# Nanobody mutations against a Prevotellaceae DUF4248 protein

The surface covered by this nanobody was a mostly helical patch on a DUF4248 domain-containing protein from Prevotellaceae, where exposed leucines lay among arginines, a glutamate and polar loop residues.

Target sequence, possibly one domain of the protein: MFKIKSYGKSELALLMFPKMSNPNTAQDKLLRWIKKDPSFHHRLVSLGSTKDANDYNPLQVRLIVERFGAPGEYE

Starting nanobody: EVQLQASGGGLVQPGGSLRLSCAASGITVRTYIVSWYRQAPGKQREVVATIDWDGLTLYQDSVEGRFTISRDMAKNTVYLQMNSLKPEDTAVYFCNAWTVSPDPRDYWGQGTQVTVSS

Predicted complex (target, then binder):
Amino acid sequence: MFKIKSYGKSELALLMFPKMSNPNTAQDKLLRWIKKDPSFHHRLVSLGSTKDANDYNPLQVRLIVERFGAPGEYE
Amino acid sequence: EVQLQASGGGLVQPGGSLRLSCAASGITVRTYIVSWYRQAPGKQREVVATIDWDGLTLYQDSVEGRFTISRDMAKNTVYLQMNSLKPEDTAVYFCNAWTVSPDPRDYWGQGTQVTVSS
């Protein structure tokens, strides 16, 4: 069961794209999904801290999974 | 049709407190994400506090520990309690009710001025 908490950006991306193994490639794919919706992208950036550039905070994680669906049922 | 009325601003000395209110009509705040934004002269509007539909909160680093966002469902109102105010908190404060679904909603209230000065 997927939990709403802080995740590393590549960590979350690998959970969302379980067939991918390269963390950088997975993170880039998630970022491409986010950037296809510019207003959503702007919202996520506005909620982020400059101190934790490699992580999504719990609210950012909640928004991402609300927009795109949670990672697979067994992950 | 949808209205967000922000109020409670004013002039206060450093170290003082204010409580801002965002009274909503035309929507139910329980089902929205509500953010407080502020904009100082010559600066970009920035988010200072957010509360989601489940009550999860997030604060900008510079206000965490000093500001508290909360909701009163009976009054359909969101509050921002601002304590230990500093001159750098001086800005026009806006409330924003929004969603992220495939048909997203995005409503803005009028601003309320907060001035922190000796």

Numbering is sequential along each chain, without an antibody scheme. All structures, and all verdicts on whether binding rose, fell or held, were computed rather than measured.

Initially, the binder's CDR2 lay across target Leu47 and Asn57 through Glu66, while CDR3 reached Phe40, Arg43, Leu47, Leu63 and Glu66. Framework Tyr37, Val47 and Asp61 met target Arg43, Leu47 and Ser49, respectively. This design was the first template, meaning the best design so far, on which each mutant was built and against which it was judged.

## I33V and S101P

I33V with S101P was predicted to weaken binding greatly. Binder Ile33 in CDR1 had only grazed target Leu63, and Ser101 in CDR3 had no stable partner. The mutant could not be placed reliably, a result those sparse contacts did not explain.

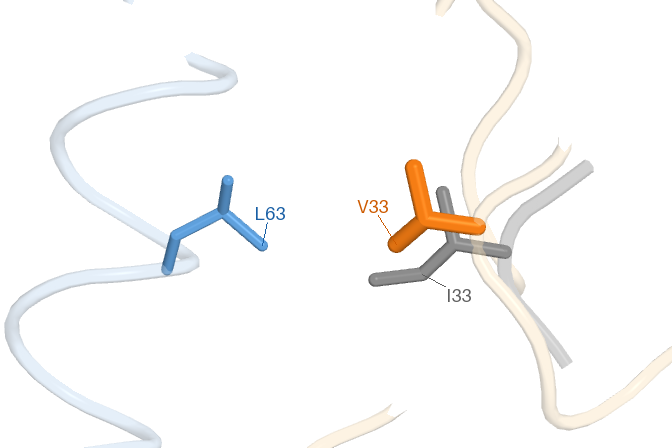
I33V near target Leu63, with the old side chain gray, the new one orange and target residues blue. Dashes in these pictures mark polar contacts in a single prediction; the text follows the consensus of the predictions, so the two can differ.

## D54E and L58P

This pair was far inferior by the score, and its pose was uncertain. In CDR2, Asp54 had formed a salt bridge with target Arg62, while Leu58 rested on target Leu47, Asn57 and Leu59. Glutamate kept the charge but lengthened the side chain, and proline may have distorted the backbone.

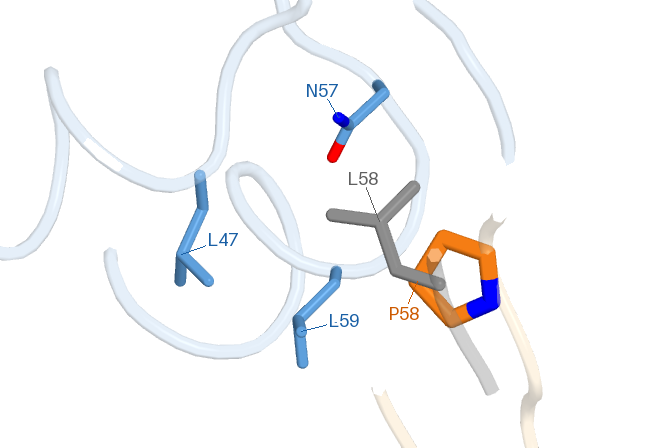
L58P with target Leu47, Asn57 and Leu59.

## D54K and L56I

A large drop in affinity was expected from D54K with L56I. Lysine reversed the charge facing target Arg62, and isoleucine moved the branch point of CDR2 Leu56, which had covered target Pro58 and Leu59. No dependable pose emerged, and either mutation could have been responsible.

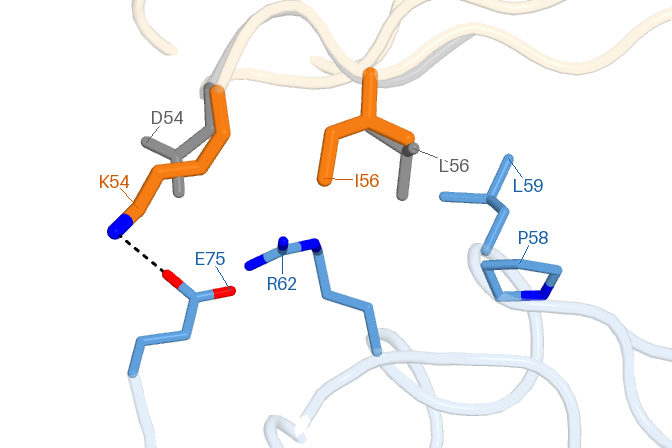
L56I and D54K with target Pro58, Leu59, Arg62 and Glu75.

## D54P and L58D

Combining D54P and L58D was predicted to weaken binding severely. Proline removed the charge paired with target Arg62, while aspartate put one beside target Leu47 and Leu59. Partly burying a carboxylate may have been costly, though there was no reliable model to inspect.

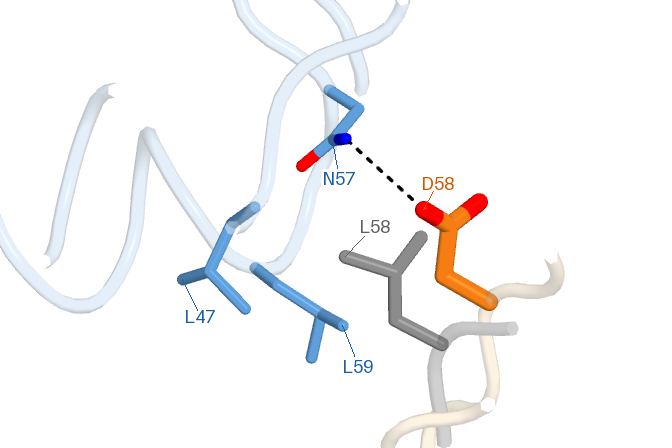
L58D with target Leu47, Asn57 and Leu59.

## L58N and D103P

L58N with D103P was expected to enhance affinity, and this mutant became the template. Like leucine, binder Asn58 lay against target Leu59, but its amide also hydrogen-bonded to target Asn57 and the backbone of Leu47. A neutral polar group plausibly suited this edge of the leucine patch.

Position 103 in CDR3 had no persistent contact before or after, although proline may have stiffened the loop. Binder Ser101 gained a hydrogen bond to target Glu66, while Val100 left target Leu63. Neither mutation could be credited alone.

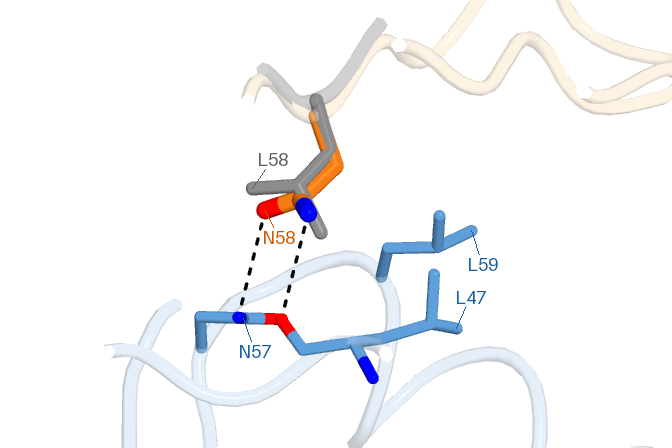
L58N with target Leu47, Asn57 and Leu59.

## N96I and P102E

By the score, N96I with P102E was much inferior and gave no trustworthy pose. In CDR3, Asn96 had hydrogen-bonded to target Arg43, which an isoleucine side chain cannot do. Pro102 had only brushed target Arg67, but may have helped shape the loop.

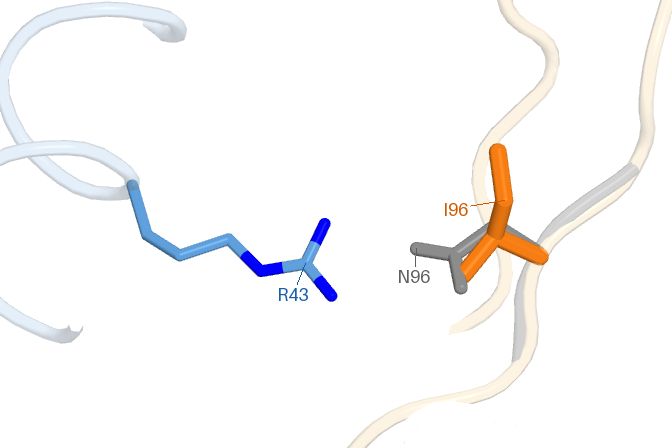
N96I near target Arg43, with the mutant overlaid on the template's pose.

## D52L and S101T

These mutations were predicted to weaken binding. CDR2 Asp52 had touched target Leu59 and formed a salt bridge with Arg62, whereas leucine simply packed against both and Leu63. Binder Thr101 touched target Glu66 without serine's hydrogen bond.

Binder Trp53, Trp98 and Pro102 gained contacts with target Leu63, Leu47 and Arg67, respectively, while Asp54 lost its packing on Arg62. The added packing apparently did not repay the lost polar bonds.

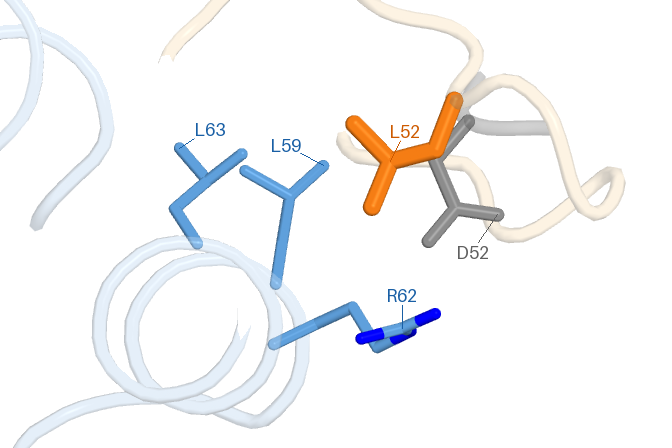
D52L with target Leu59, Arg62 and Leu63.

## D52P and D106S

Affinity was expected to fall sharply with D52P and D106S. Both removed salt-bridging carboxylates: Asp52 had paired with target Arg62, and CDR3 Asp106 with target Arg43. That double loss could explain why no convincing complex emerged.

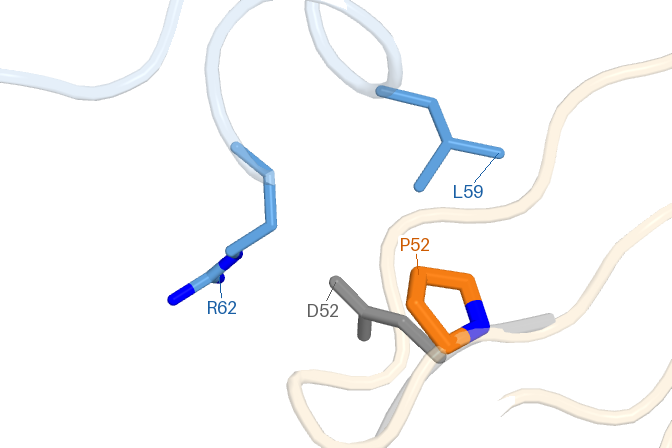
D52P near target Leu59 and Arg62, with the mutant overlaid on the template's pose.

## N58L and W98F

N58L with W98F was far inferior by the score and lacked a reliable pose. Restoring leucine gave up the hydrogen bonds to target Leu47 and Asn57. Phenylalanine shrank the CDR3 ring that had spanned target Arg43 and Leu63. Since the starting design accommodated Leu58, the smaller ring was a plausible contributor.

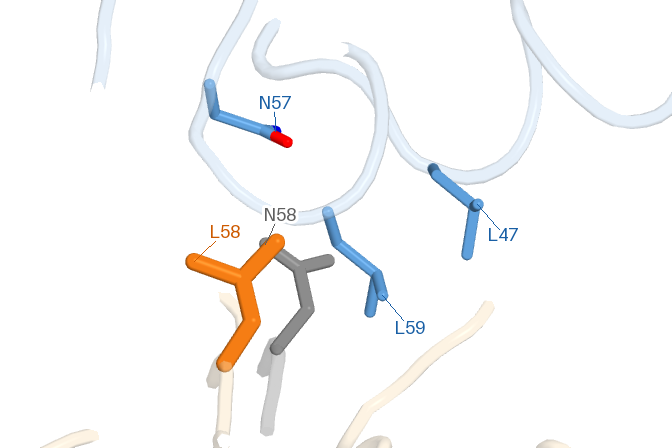
N58L with target Leu47, Asn57 and Leu59.

## T50W and D52T

Much weaker binding was predicted for T50W with D52T. Both CDR2 positions had touched target Leu59. Tryptophan may have crowded that spot, and threonine could not replace the salt bridge to target Arg62. The pose was left unresolved.

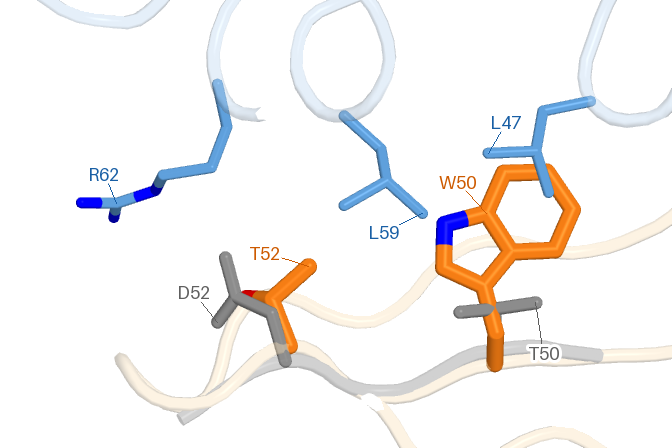
T50W and D52T near target Leu47, Leu59 and Arg62, with the mutant overlaid on the template's pose.

## D54K and S101P

Together, D54K and S101P were superior by the score, and both were carried forward in the new template. Binder Lys54 lost aspartate's salt bridge but still lay against target Arg62, while Asp52 kept its own bridge. Pro101 traded serine's hydrogen bond to target Glu66 for packing on Arg67. Binder Val100 moved off target Phe40 and picked up Leu63 and Arg67.

Proline may have settled CDR3 against the helix, but the contacts offered no clear benefit from lysine. Both mutations had appeared in poorly scoring mutants, so their effects seemed to depend on the accompanying residues.

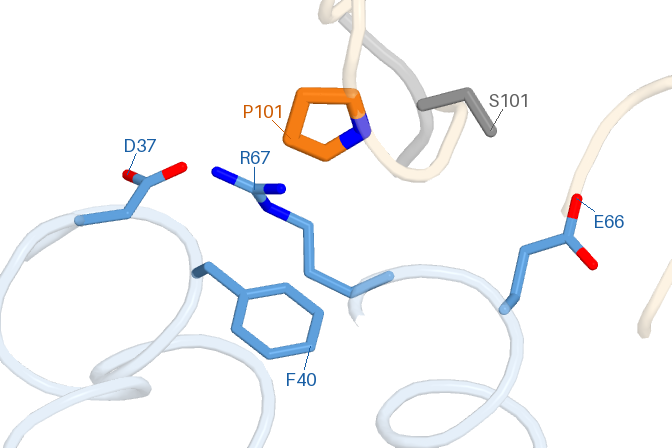
S101P with target Asp37, Phe40, Glu66 and Arg67.

## L56V and N58S

L56V with N58S was expected to reduce affinity greatly. Both shortened CDR2 side chains, perhaps leaving valine short of target Pro58 and Leu59, and serine short of target Asn57. The modelling did not settle on a pose.

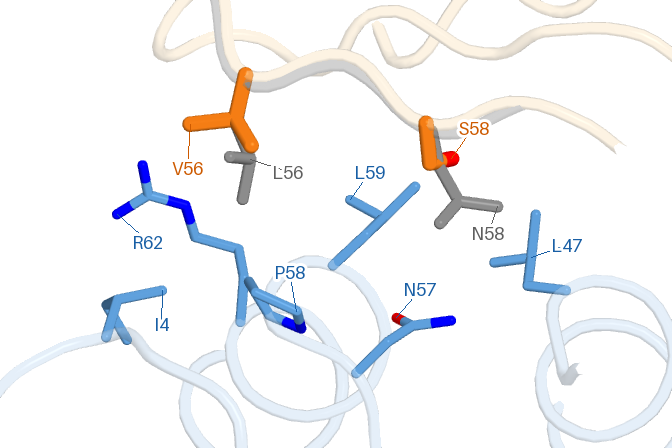
L56V and N58S near target Ile4, Leu47, Asn57, Pro58, Leu59 and Arg62, with the mutant overlaid on the template's pose.

## N58S and V100L

Pairing N58S with V100L was predicted to weaken binding substantially. Binder Ser58 kept the bond to target Leu47's backbone and the contact with Leu59, but missed Asn57. In CDR3, Leu100 still touched target Leu63 and Glu66 but exchanged Arg67 for Phe40, and Trp98 lost Leu63. New contacts from binder Thr50 to target Leu47 and Asp61 to target Lys51 apparently did not compensate.

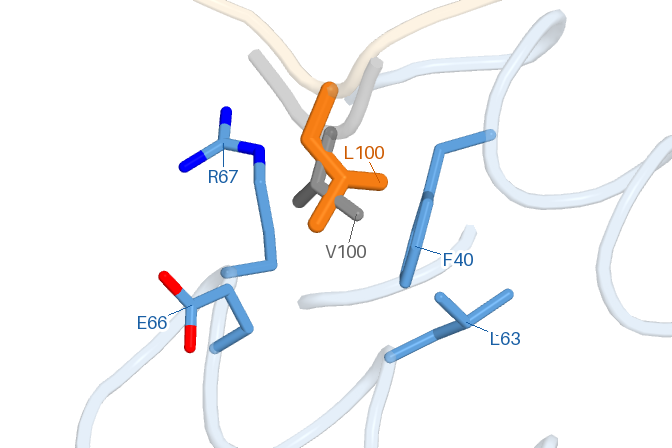
V100L with target Phe40, Leu63, Glu66 and Arg67.

## I33Y and P101R

The I33Y and P101R mutant was far inferior by the score. Binder Tyr33 packed against target Arg62 and Leu63, and Arg101 formed a salt bridge with target Glu66 in place of proline's contact with Arg67. However, the pose shifted and framework Asp61 lost its hydrogen bond to target Ser49. The larger side chains may have gained local contacts at the expense of overall fit.

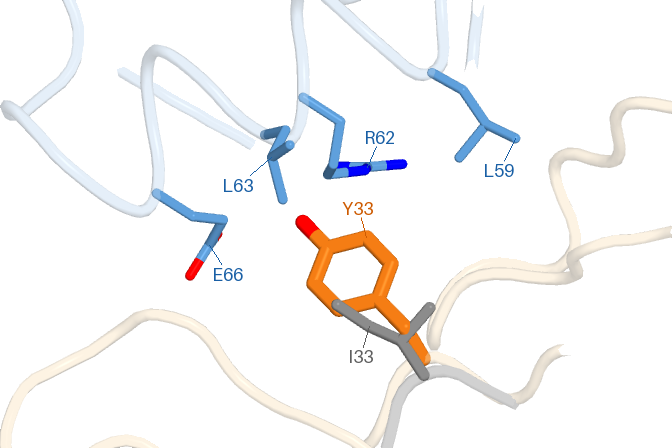
I33Y with target Leu59, Arg62, Leu63 and Glu66.

## K54V and P101G

K54V with P101G was expected to reduce affinity considerably. Binder Val54 hardly reached target Arg62, Gly101 had no lasting contact, and Val100 slipped from target Arg67 toward Phe40. Flexible glycine may have loosened the loop's hold on the helix.

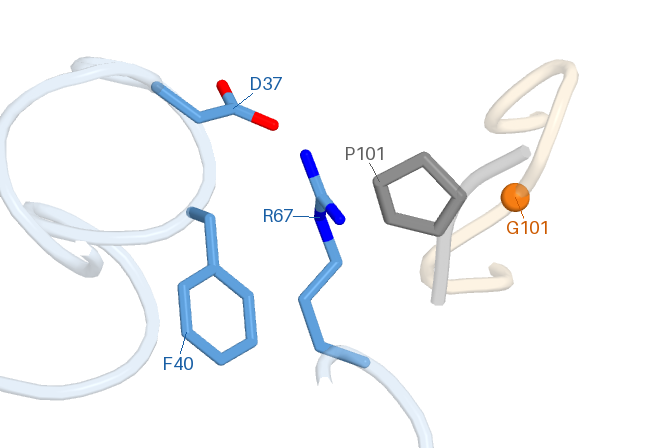
P101G with target Asp37, Phe40 and Arg67.

## I33P and P101L

A steep loss of binding was predicted for I33P with P101L, which yielded no credible pose. Proline may have disturbed the CDR1 backbone near target Leu63, while leucine removed the rigid ring that had rested on target Arg67.

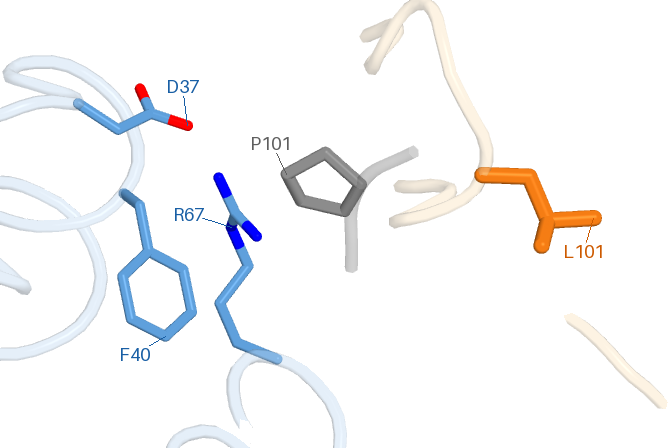
P101L near target Asp37, Phe40 and Arg67, with the mutant overlaid on the template's pose.

## W98Y and P101S

W98Y with P101S was much inferior by the score, with no secure placement. Tyrosine offered a smaller ring to target Arg43 and Leu63, and serine gave up proline's packing on target Arg67. Earlier templates had accommodated Ser101, which cast suspicion on the tryptophan replacement without isolating it.

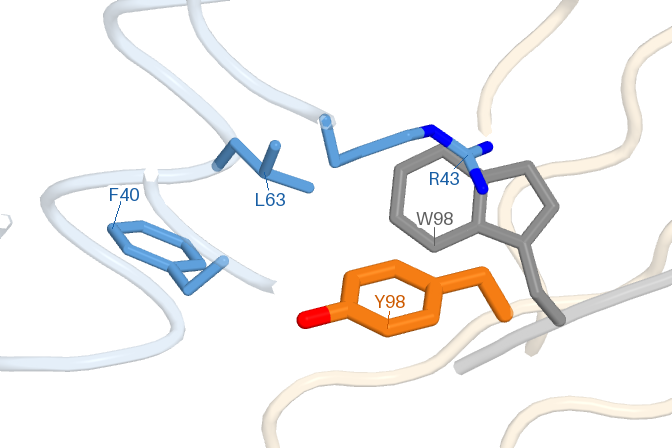
W98Y with target Phe40, Arg43 and Leu63.

## What the predictions favored

The best design carried D54K, L58N, S101P and D103P. It was far superior to the start by the score, and its interface was predicted with confidence.

Final nanobody: EVQLQASGGGLVQPGGSLRLSCAASGITVRTYIVSWYRQAPGKQREVVATIDWKGLTNYQDSVEGRFTISRDMAKNTVYLQMNSLKPEDTAVYFCNAWTVPPPPRDYWGQGTQVTVSS

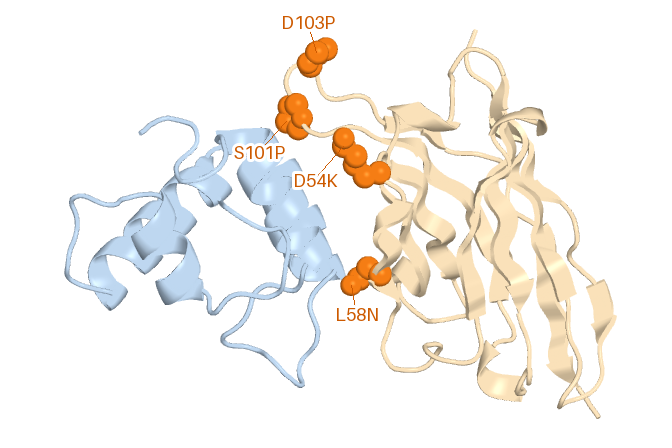
The whole final complex, with the target pale blue, the binder pale orange and side chains differing from the start as orange spheres.

Because mutations came in pairs, preferences at single positions remained inferences. The predictions favored polar partners for two target arginines: binder Asp52 for Arg62, and Tyr37, Asn96 and Asp106 for Arg43. Position 54 could do without a negative charge, at least alongside Pro101.

Around target Leu59, they favored compact Thr50, hydrophobic Leu56 and a neutral amide at binder position 58 that could reach both target Asn57 and the Leu47 backbone. Binder Trp53 covered target Arg62 and Glu66, the broad ring of Trp98 spanned Arg43 and Leu63, and compact Val100 and Pro101 lay against Arg67.

The predictions argued against removing Asp52, shrinking Trp98, shortening Leu56 or Asn58, or adding bulk at binder positions 33, 50 and 100. Extra contacts were not enough when polar bonds or the overall fit were lost.